Mutational analysis of a nanobody against a DUF2188 domain

The target is a DUF2188 domain-containing protein from Alphaproteobacteria. The site spans a helical face, the adjoining strands and nearby loops.

Target sequence: MDGSPTKSRYYVVYDDGAWMIQCDGENSEPYMYRNDAFRDAVALAHLDGRNGRLADVIVQSEDDLFRPGWDSTRDSYPPPLVPEH

Starting nanobody: QVQLVESGGGLVQAGGSLRLSCAASGFTDDILGMRWYRQAPGKEREWVAAILVIDGYTYYADSVKGRFTISRDNAKNTVYLQMNSLKPEDTAVYYCNVLEVTGGRLGENYWGQGTQVTVSA

The two are predicted to dock like this:
Amino acid sequence: MDGSPTKSRYYVVYDDGAWMIQCDGENSEPYMYRNDAFRDAVALAHLDGRNGRLADVIVQSEDDLFRPGWDSTRDSYPPPLVPEH
Amino acid sequence: QVQLVESGGGLVQAGGSLRLSCAASGFTDDILGMRWYRQAPGKEREWVAAILVIDGYTYYADSVKGRFTISRDNAKNTVYLQMNSLKPEDTAVYYCNVLEVTGGRLGENYWGQGTQVTVSA
Repeated sequence: MDGSPTKSRYYVVYDDGAWMIQCDGENSEPYMYRNDAFRDAVALAHLDGRNGRLADVIVQSEDDLFRPGWDSTRDSYPPPLVPEH
Repeated sequence: QVQLVESGGGLVQAGGSLRLSCAASGFTDDILGMRWYRQAPGKEREWVAAILVIDGYTYYADSVKGRFTISRDNAKNTVYLQMNSLKPEDTAVYYCNVLEVTGGRLGENYWGQGTQVTVSA
């Protein structure tokens, strides 16, 4: 299997009163805190990277904009956790 | 049959220590992470600590940093939470949580039944 040209993207989003991870049309269970969802999303992306698939995590910030949070090609594991507001 | 069995809870004076254990069995796929959560009466459940099994990295909530240590027995799927310098605010039911990677992109969460920790002044 050639995973090199395909990149998995995990979104950490706030929707319907909770945080969740979205990837490939699937939604996670709800999370109360963004950092919990972010930590899990990065762990999943890191596992994809260990399996030869590029992956990143995109996070909805407090201003509702989406920003890069972690990328298997650029960032170290483990990611820093950020304070929640 | 997947089972998570917490133990080690109890009543302790402030400043004291407890060690919680969670024995995980019945998993047929890889465990990605093992975690501790807690829930005090009338409050929402909050994350406390996590260990990622793939590489052993540990994470802690700010409220427990420096006081609690999560660890794993390398020979078995057992996770521990060493709780030192306990405060009355640490009183809660502590839950073990395991994230299993089964083939889907997002994995599945499993929860234990919880163990009560009560810290008296």

Numbering is sequential along each chain, not by an antibody scheme. All structures and effects on binding are computed rather than measured. Each step introduces mutations into the template, the best nanobody so far, and is compared with it.

Due to tyrosine in place of Leu32, methionine in place of Leu52 and arginine in place of Asn109, the predicted interaction is undermined. The leucines rest on target Ala43, Leu44, Leu47 and Tyr77, and Asn109 hydrogen-bonds to target Glu29. The variant cannot be placed reliably, perhaps because longer side chains fit these sites poorly.

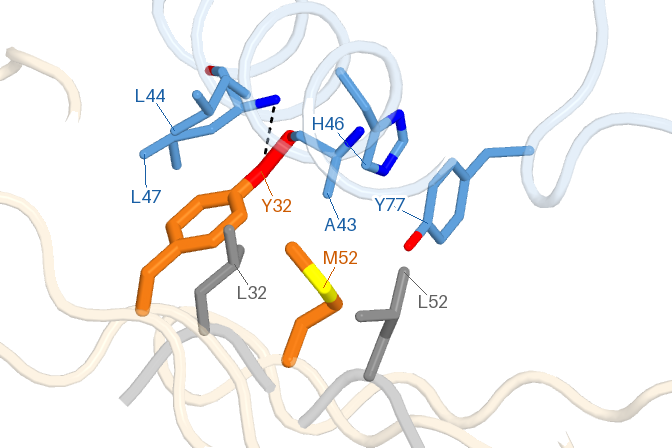
Tyrosine in place of Leu32 and methionine in place of Leu52 near target Ala43, Leu47 and Tyr77, with old side chains gray, new ones orange and target residues blue. In every panel, a dashed line is a polar contact in that particular model; the text goes by what most predictions agree on, which may be fewer bonds.

Step 2 puts proline in place of Gly107 and aspartate in place of Asn109; relative to the template, predicted binding deteriorates. Gly107 has no lasting contact to lose, whereas aspartate would set a negative charge beside target Glu29. Repulsion is plausible, although no dependable complex emerges to show it.

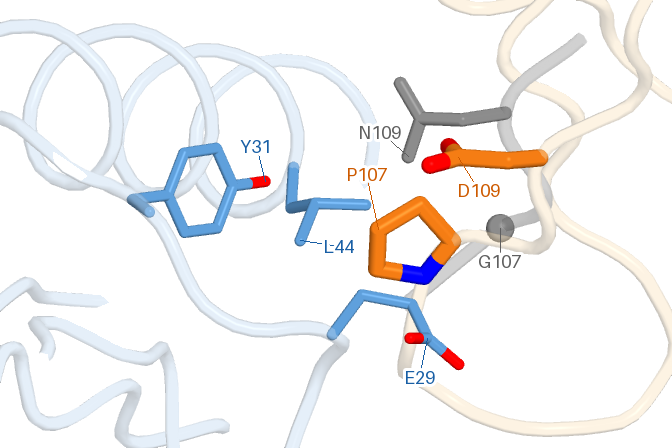
Proline in place of Gly107 and aspartate in place of Asn109, near target Glu29, Tyr31 and Leu44.

The variant with tyrosine in place of Arg105 and methionine in place of Leu106 shows reduced binding in the model. Arg105 forms a salt bridge with target Asp24, and Leu106 lies against target Tyr10, Ile21 and the Glu26–Ser28 loop. The variant's position is uncertain, and losing either the charge or the branched shape could be responsible.

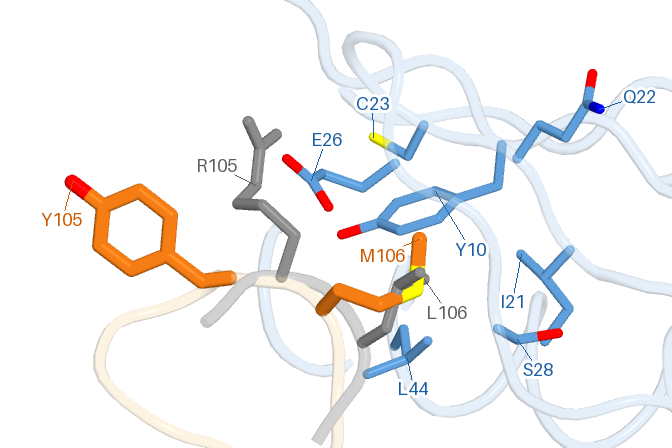
Tyrosine in place of Arg105 and methionine in place of Leu106, near target Tyr10, Ile21 and Glu26.

For serine in place of Gly104 and tyrosine in place of Glu108, the model gives improved binding. Neither original residue holds a steady contact. Ser104 only grazes target Glu26, while Tyr108 packs against target Glu29, probably adding contact surface while removing a negative charge near an acidic loop. This variant becomes the template.

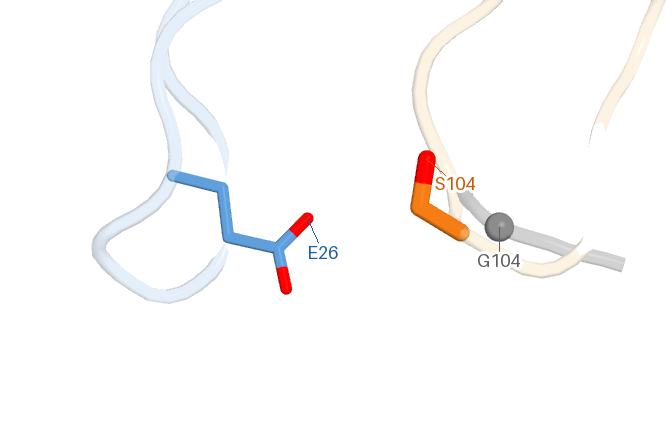
Serine in place of Gly104, near target Glu26.

Isoleucine in place of Val101 with aspartate in place of Asn109 likely binds far worse. Val101 touches target Leu47, and Asn109 now hydrogen-bonds to target Glu29 and Tyr31. No reliable complex forms. Aspartate, shared with step 2, is the stronger suspect because its side chain cannot donate hydrogen bonds as the amide does.

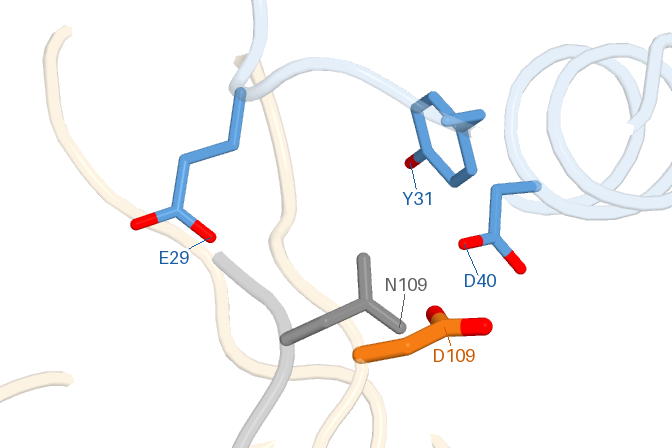
Aspartate in place of Asn109, near target Glu29, Tyr31 and Asp40.

With glycine in place of Arg105 and asparagine in place of Leu106, the predicted affinity is much lower. Glycine cannot keep the bonds to target Ser8 and Asp24, and polar asparagine probably suits target Tyr10 and Ile21 less well than leucine does. The model finds no settled arrangement.

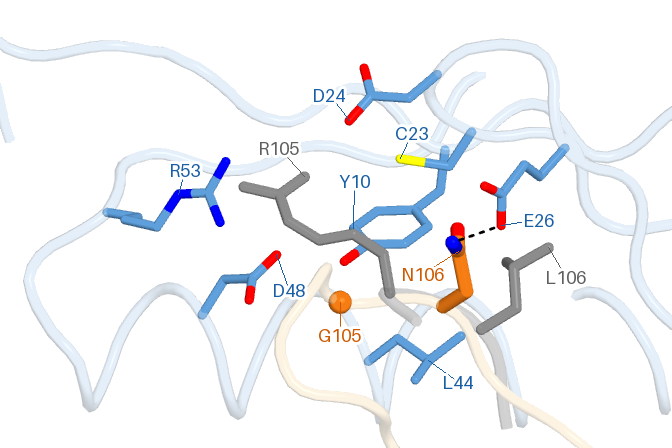
Glycine in place of Arg105 and asparagine in place of Leu106, near target Tyr10, Asp24 and Glu26.

Due to methionine in place of Leu52 and tryptophan in place of Leu106, the modelled interaction is severely undermined. Leu52 sits on target Tyr77, and Leu106 lies between the target's strands and acidic loop, where an indole may be too large. The docking is unresolved, as with both earlier replacements of Leu106, although none is tested alone.

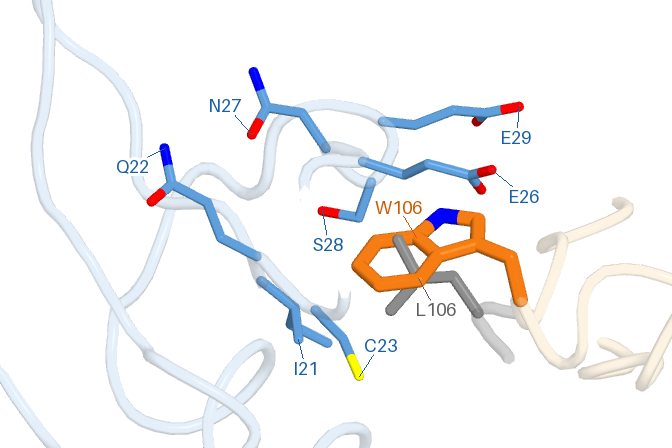
Tryptophan in place of Leu106, near target Ile21, Glu26 and Ser28.

Step 8 puts isoleucine in place of Leu32, serine in place of Tyr59 and isoleucine in place of Val101; predicted binding improves greatly. Ile32 keeps only target Leu47, and Ile101 lightly brushes target Leu44 and Leu47. Ser59 preserves the hydrogen bond to target Tyr77 and adds contact with Pro78. Binder Leu52 and Tyr57 both reach target His46, and Tyr57 leaves Pro78. The smaller serine may let CDR2 settle against the helix, but the contributions are not separable. All three mutations enter the template.

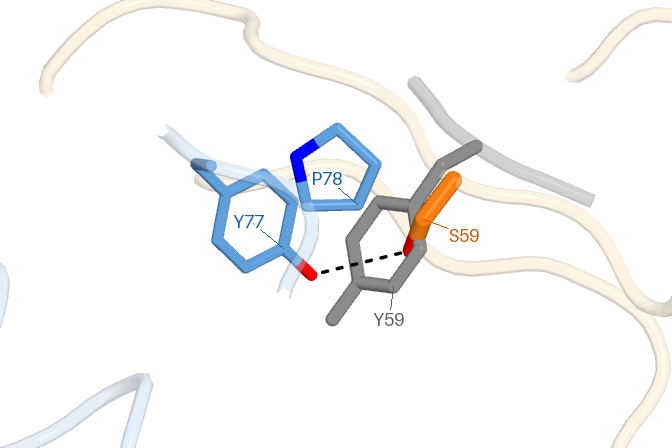
Serine in place of Tyr59, near target Tyr77 and Pro78.

The variant with methionine in place of Ile32, leucine in place of Asp55 and glutamine in place of Asn109 shows sharply reduced predicted binding. Ile32 contacts target Leu47. Asp55 hydrogen-bonds to target His46 and forms a salt bridge with Arg50, neither of which a leucine side chain can do. Longer glutamine may overshoot target Glu29, Tyr31 and Asp40, the partners of Asn109. No trustworthy structure distinguishes these explanations.

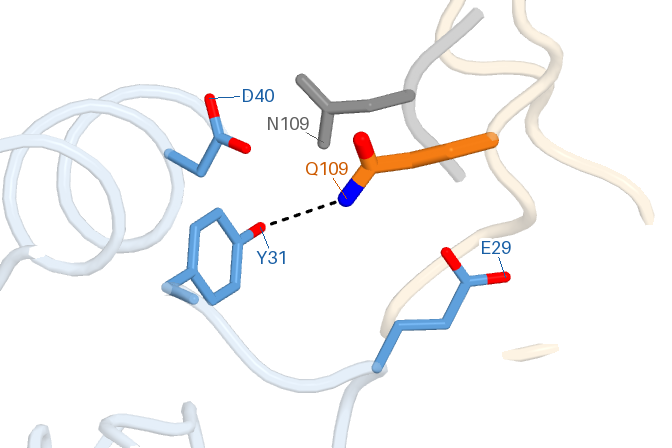
Glutamine in place of Asn109, near target Glu29, Tyr31 and Asp40.

For leucine in place of Tyr57 and asparagine in place of Arg105, the model gives improved binding. Leu57 keeps target Tyr77 but releases His46. Asn105 trades salt bridges with target Asp24 and Asp48 and a hydrogen bond to Ser8 for a hydrogen bond to Asp24. Relief of repulsion from target Arg53 may offset that loss. Both mutations are carried forward.

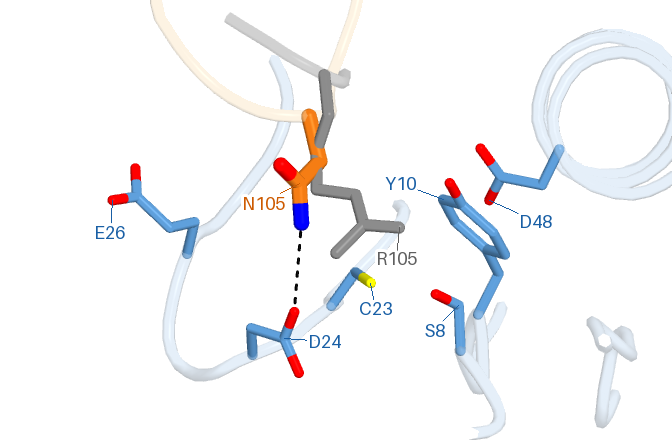
Asparagine in place of Arg105, near target Ser8, Asp24 and Asp48.

Methionine in place of Gly33, serine in place of Arg35 and proline in place of Gly107 together likely give better binding. Ser35 gives up the salt bridge to target Asp40, but Met33 newly covers Asp40 and Ala43, and binder Leu52 regains Ala43. Pro107 packs against target Ile21, Ser28 and Leu44, while binder Leu106 withdraws from Tyr10, Ile21 and Ser28. Filling the space beside two glycines plausibly explains the gain, which also points to aspartate rather than proline in step 2. This variant becomes the template.

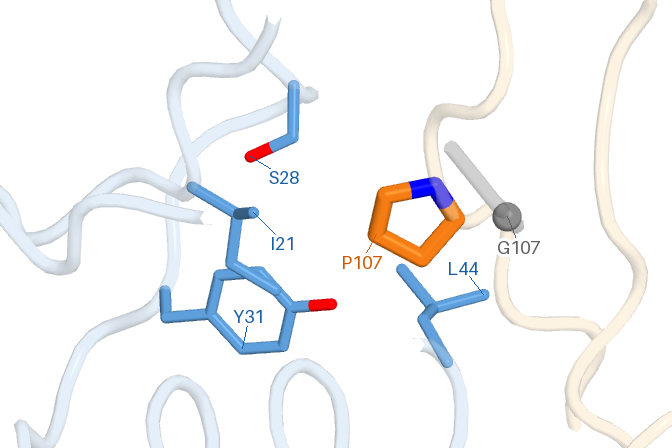
Proline in place of Gly107, near target Ile21, Ser28 and Leu44.

With serine in place of Asp30, arginine in place of Gly103 and serine in place of Asn109, the predicted affinity is about the same. Positions 30 and 103 make no steady contact before or after. Ser109 loses the hydrogen bonds to target Tyr31 and Asp40, while binder Ile32 gains target Leu44. The template is retained.

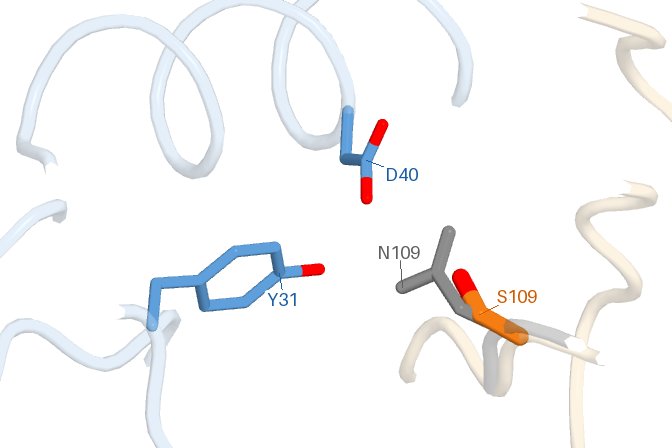
Serine in place of Asn109, near target Tyr31 and Asp40.

With aspartate in place of Gly56, arginine in place of Glu100 and arginine in place of Gly103, the modelled interaction is essentially undisturbed. None of these positions engages the target in either form. A salt bridge appears between binder Arg45 and target Asp36 without evident benefit, and the mutations are not kept.

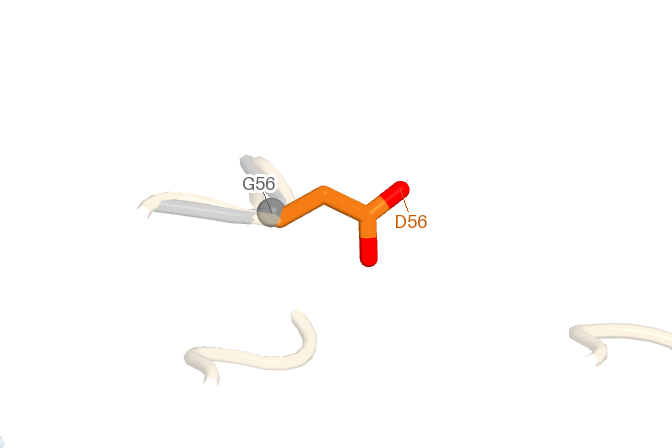
Aspartate in place of Gly56, with no target residue close enough to be drawn.

Step 14 puts arginine in place of Leu52, phenylalanine in place of Leu57 and tryptophan in place of Ile101; predicted binding deteriorates sharply. Leu52 contacts target Ala43, His46 and Tyr77, Leu57 shares Tyr77, and Ile101 meets target Leu44. The variant has no dependable placement. Added bulk and a charge on this largely nonpolar surface are probable causes.

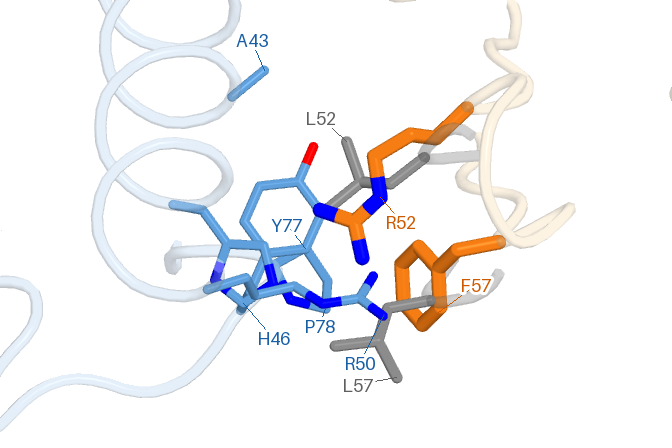
Arginine in place of Leu52 and phenylalanine in place of Leu57, near target Ala43, His46 and Tyr77.

The variant with phenylalanine in place of Ile32, tyrosine in place of Leu57 and arginine in place of Pro107 shows greatly reduced computed binding. The model cannot locate it with confidence. Phenylalanine may crowd target Ala43 and Leu47, and arginine is a poor chemical match for target Ile21 and Leu44. Tyrosine at binder position 57 is compatible with docking in earlier templates.

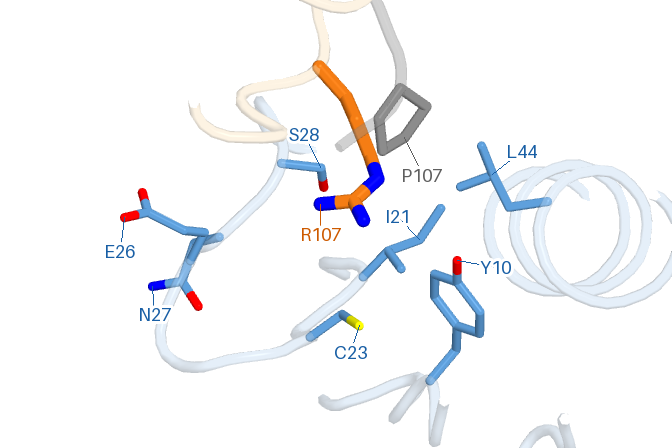
Arginine in place of Pro107, near target Ile21, Ser28 and Leu44.

For arginine in place of Gly103 and serine in place of Asn109, the model gives essentially unaltered binding. Arg103 stays off the target and Ser109 only skims target Asp40, while binder Ile32 and Leu106 pick up target Leu44 and Ile21, respectively. The hydrogen bonds of Asn109 thus appear dispensable in this template, which is retained.

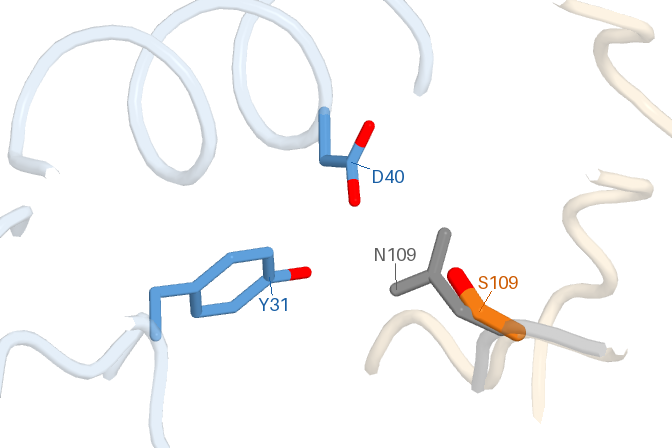
Serine in place of Asn109, near target Tyr31 and Asp40.

Glycine in place of Met33, tyrosine in place of Leu57 and leucine in place of Ser104 together likely give worse binding. Tyr57 recovers target His46, Leu104 meets target Glu26, and binder Ile32 adds target Leu44. However, Gly33 abandons target Asp40 and Ala43, and binder Leu52 also loses Ala43. Lost packing on the helix probably outweighs the additions.

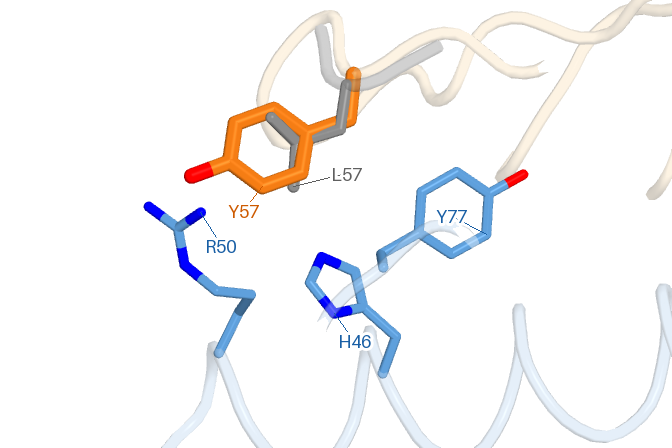
Tyrosine in place of Leu57, near target His46, Arg50 and Tyr77.

The best design is the step 11 template, which combines the mutations of steps 4, 8, 10 and 11. It has a confidently modelled interface and is predicted to bind far better than the starting nanobody.

Final nanobody: QVQLVESGGGLVQAGGSLRLSCAASGFTDDIIMMSWYRQAPGKEREWVAAILVIDGLTSYADSVKGRFTISRDNAKNTVYLQMNSLKPEDTAVYYCNVLEITGSNLPYNYWGQGTQVTVSA

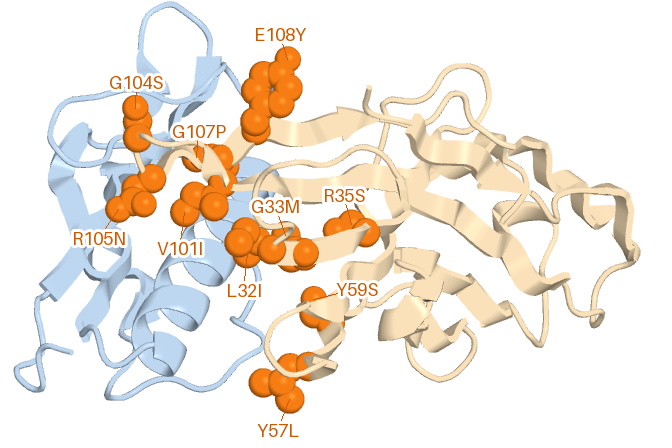
The final complex, with the target pale blue, the binder pale orange and side chains that differ from the start as orange spheres.

The predictions favor medium-sized nonpolar side chains along the target helix, with binder Ile32, Met33, Leu52, Ile54 and Ile101 covering Ala43, Leu44 and Leu47, and framework Trp47 resting on target Arg39 and Leu81. At the target's Tyr77 loop they favor binder Leu57 and a small hydrogen-bonding Ser59, with Asp55 paired to target His46 and Arg50. In CDR3 they favor a neutral polar residue at 105, leucine at 106, proline at 107 against target Ile21 and Leu44, tyrosine at 108 on target Glu29, and asparagine or serine at 109.

They disfavor aromatic rings at binder positions 32, 101 and 106, longer side chains at 52, arginine at 107, and charged or longer residues at 109, while extra charges away from the interface bring no evident gain. Because every step combines mutations, these preferences for individual positions remain inferences.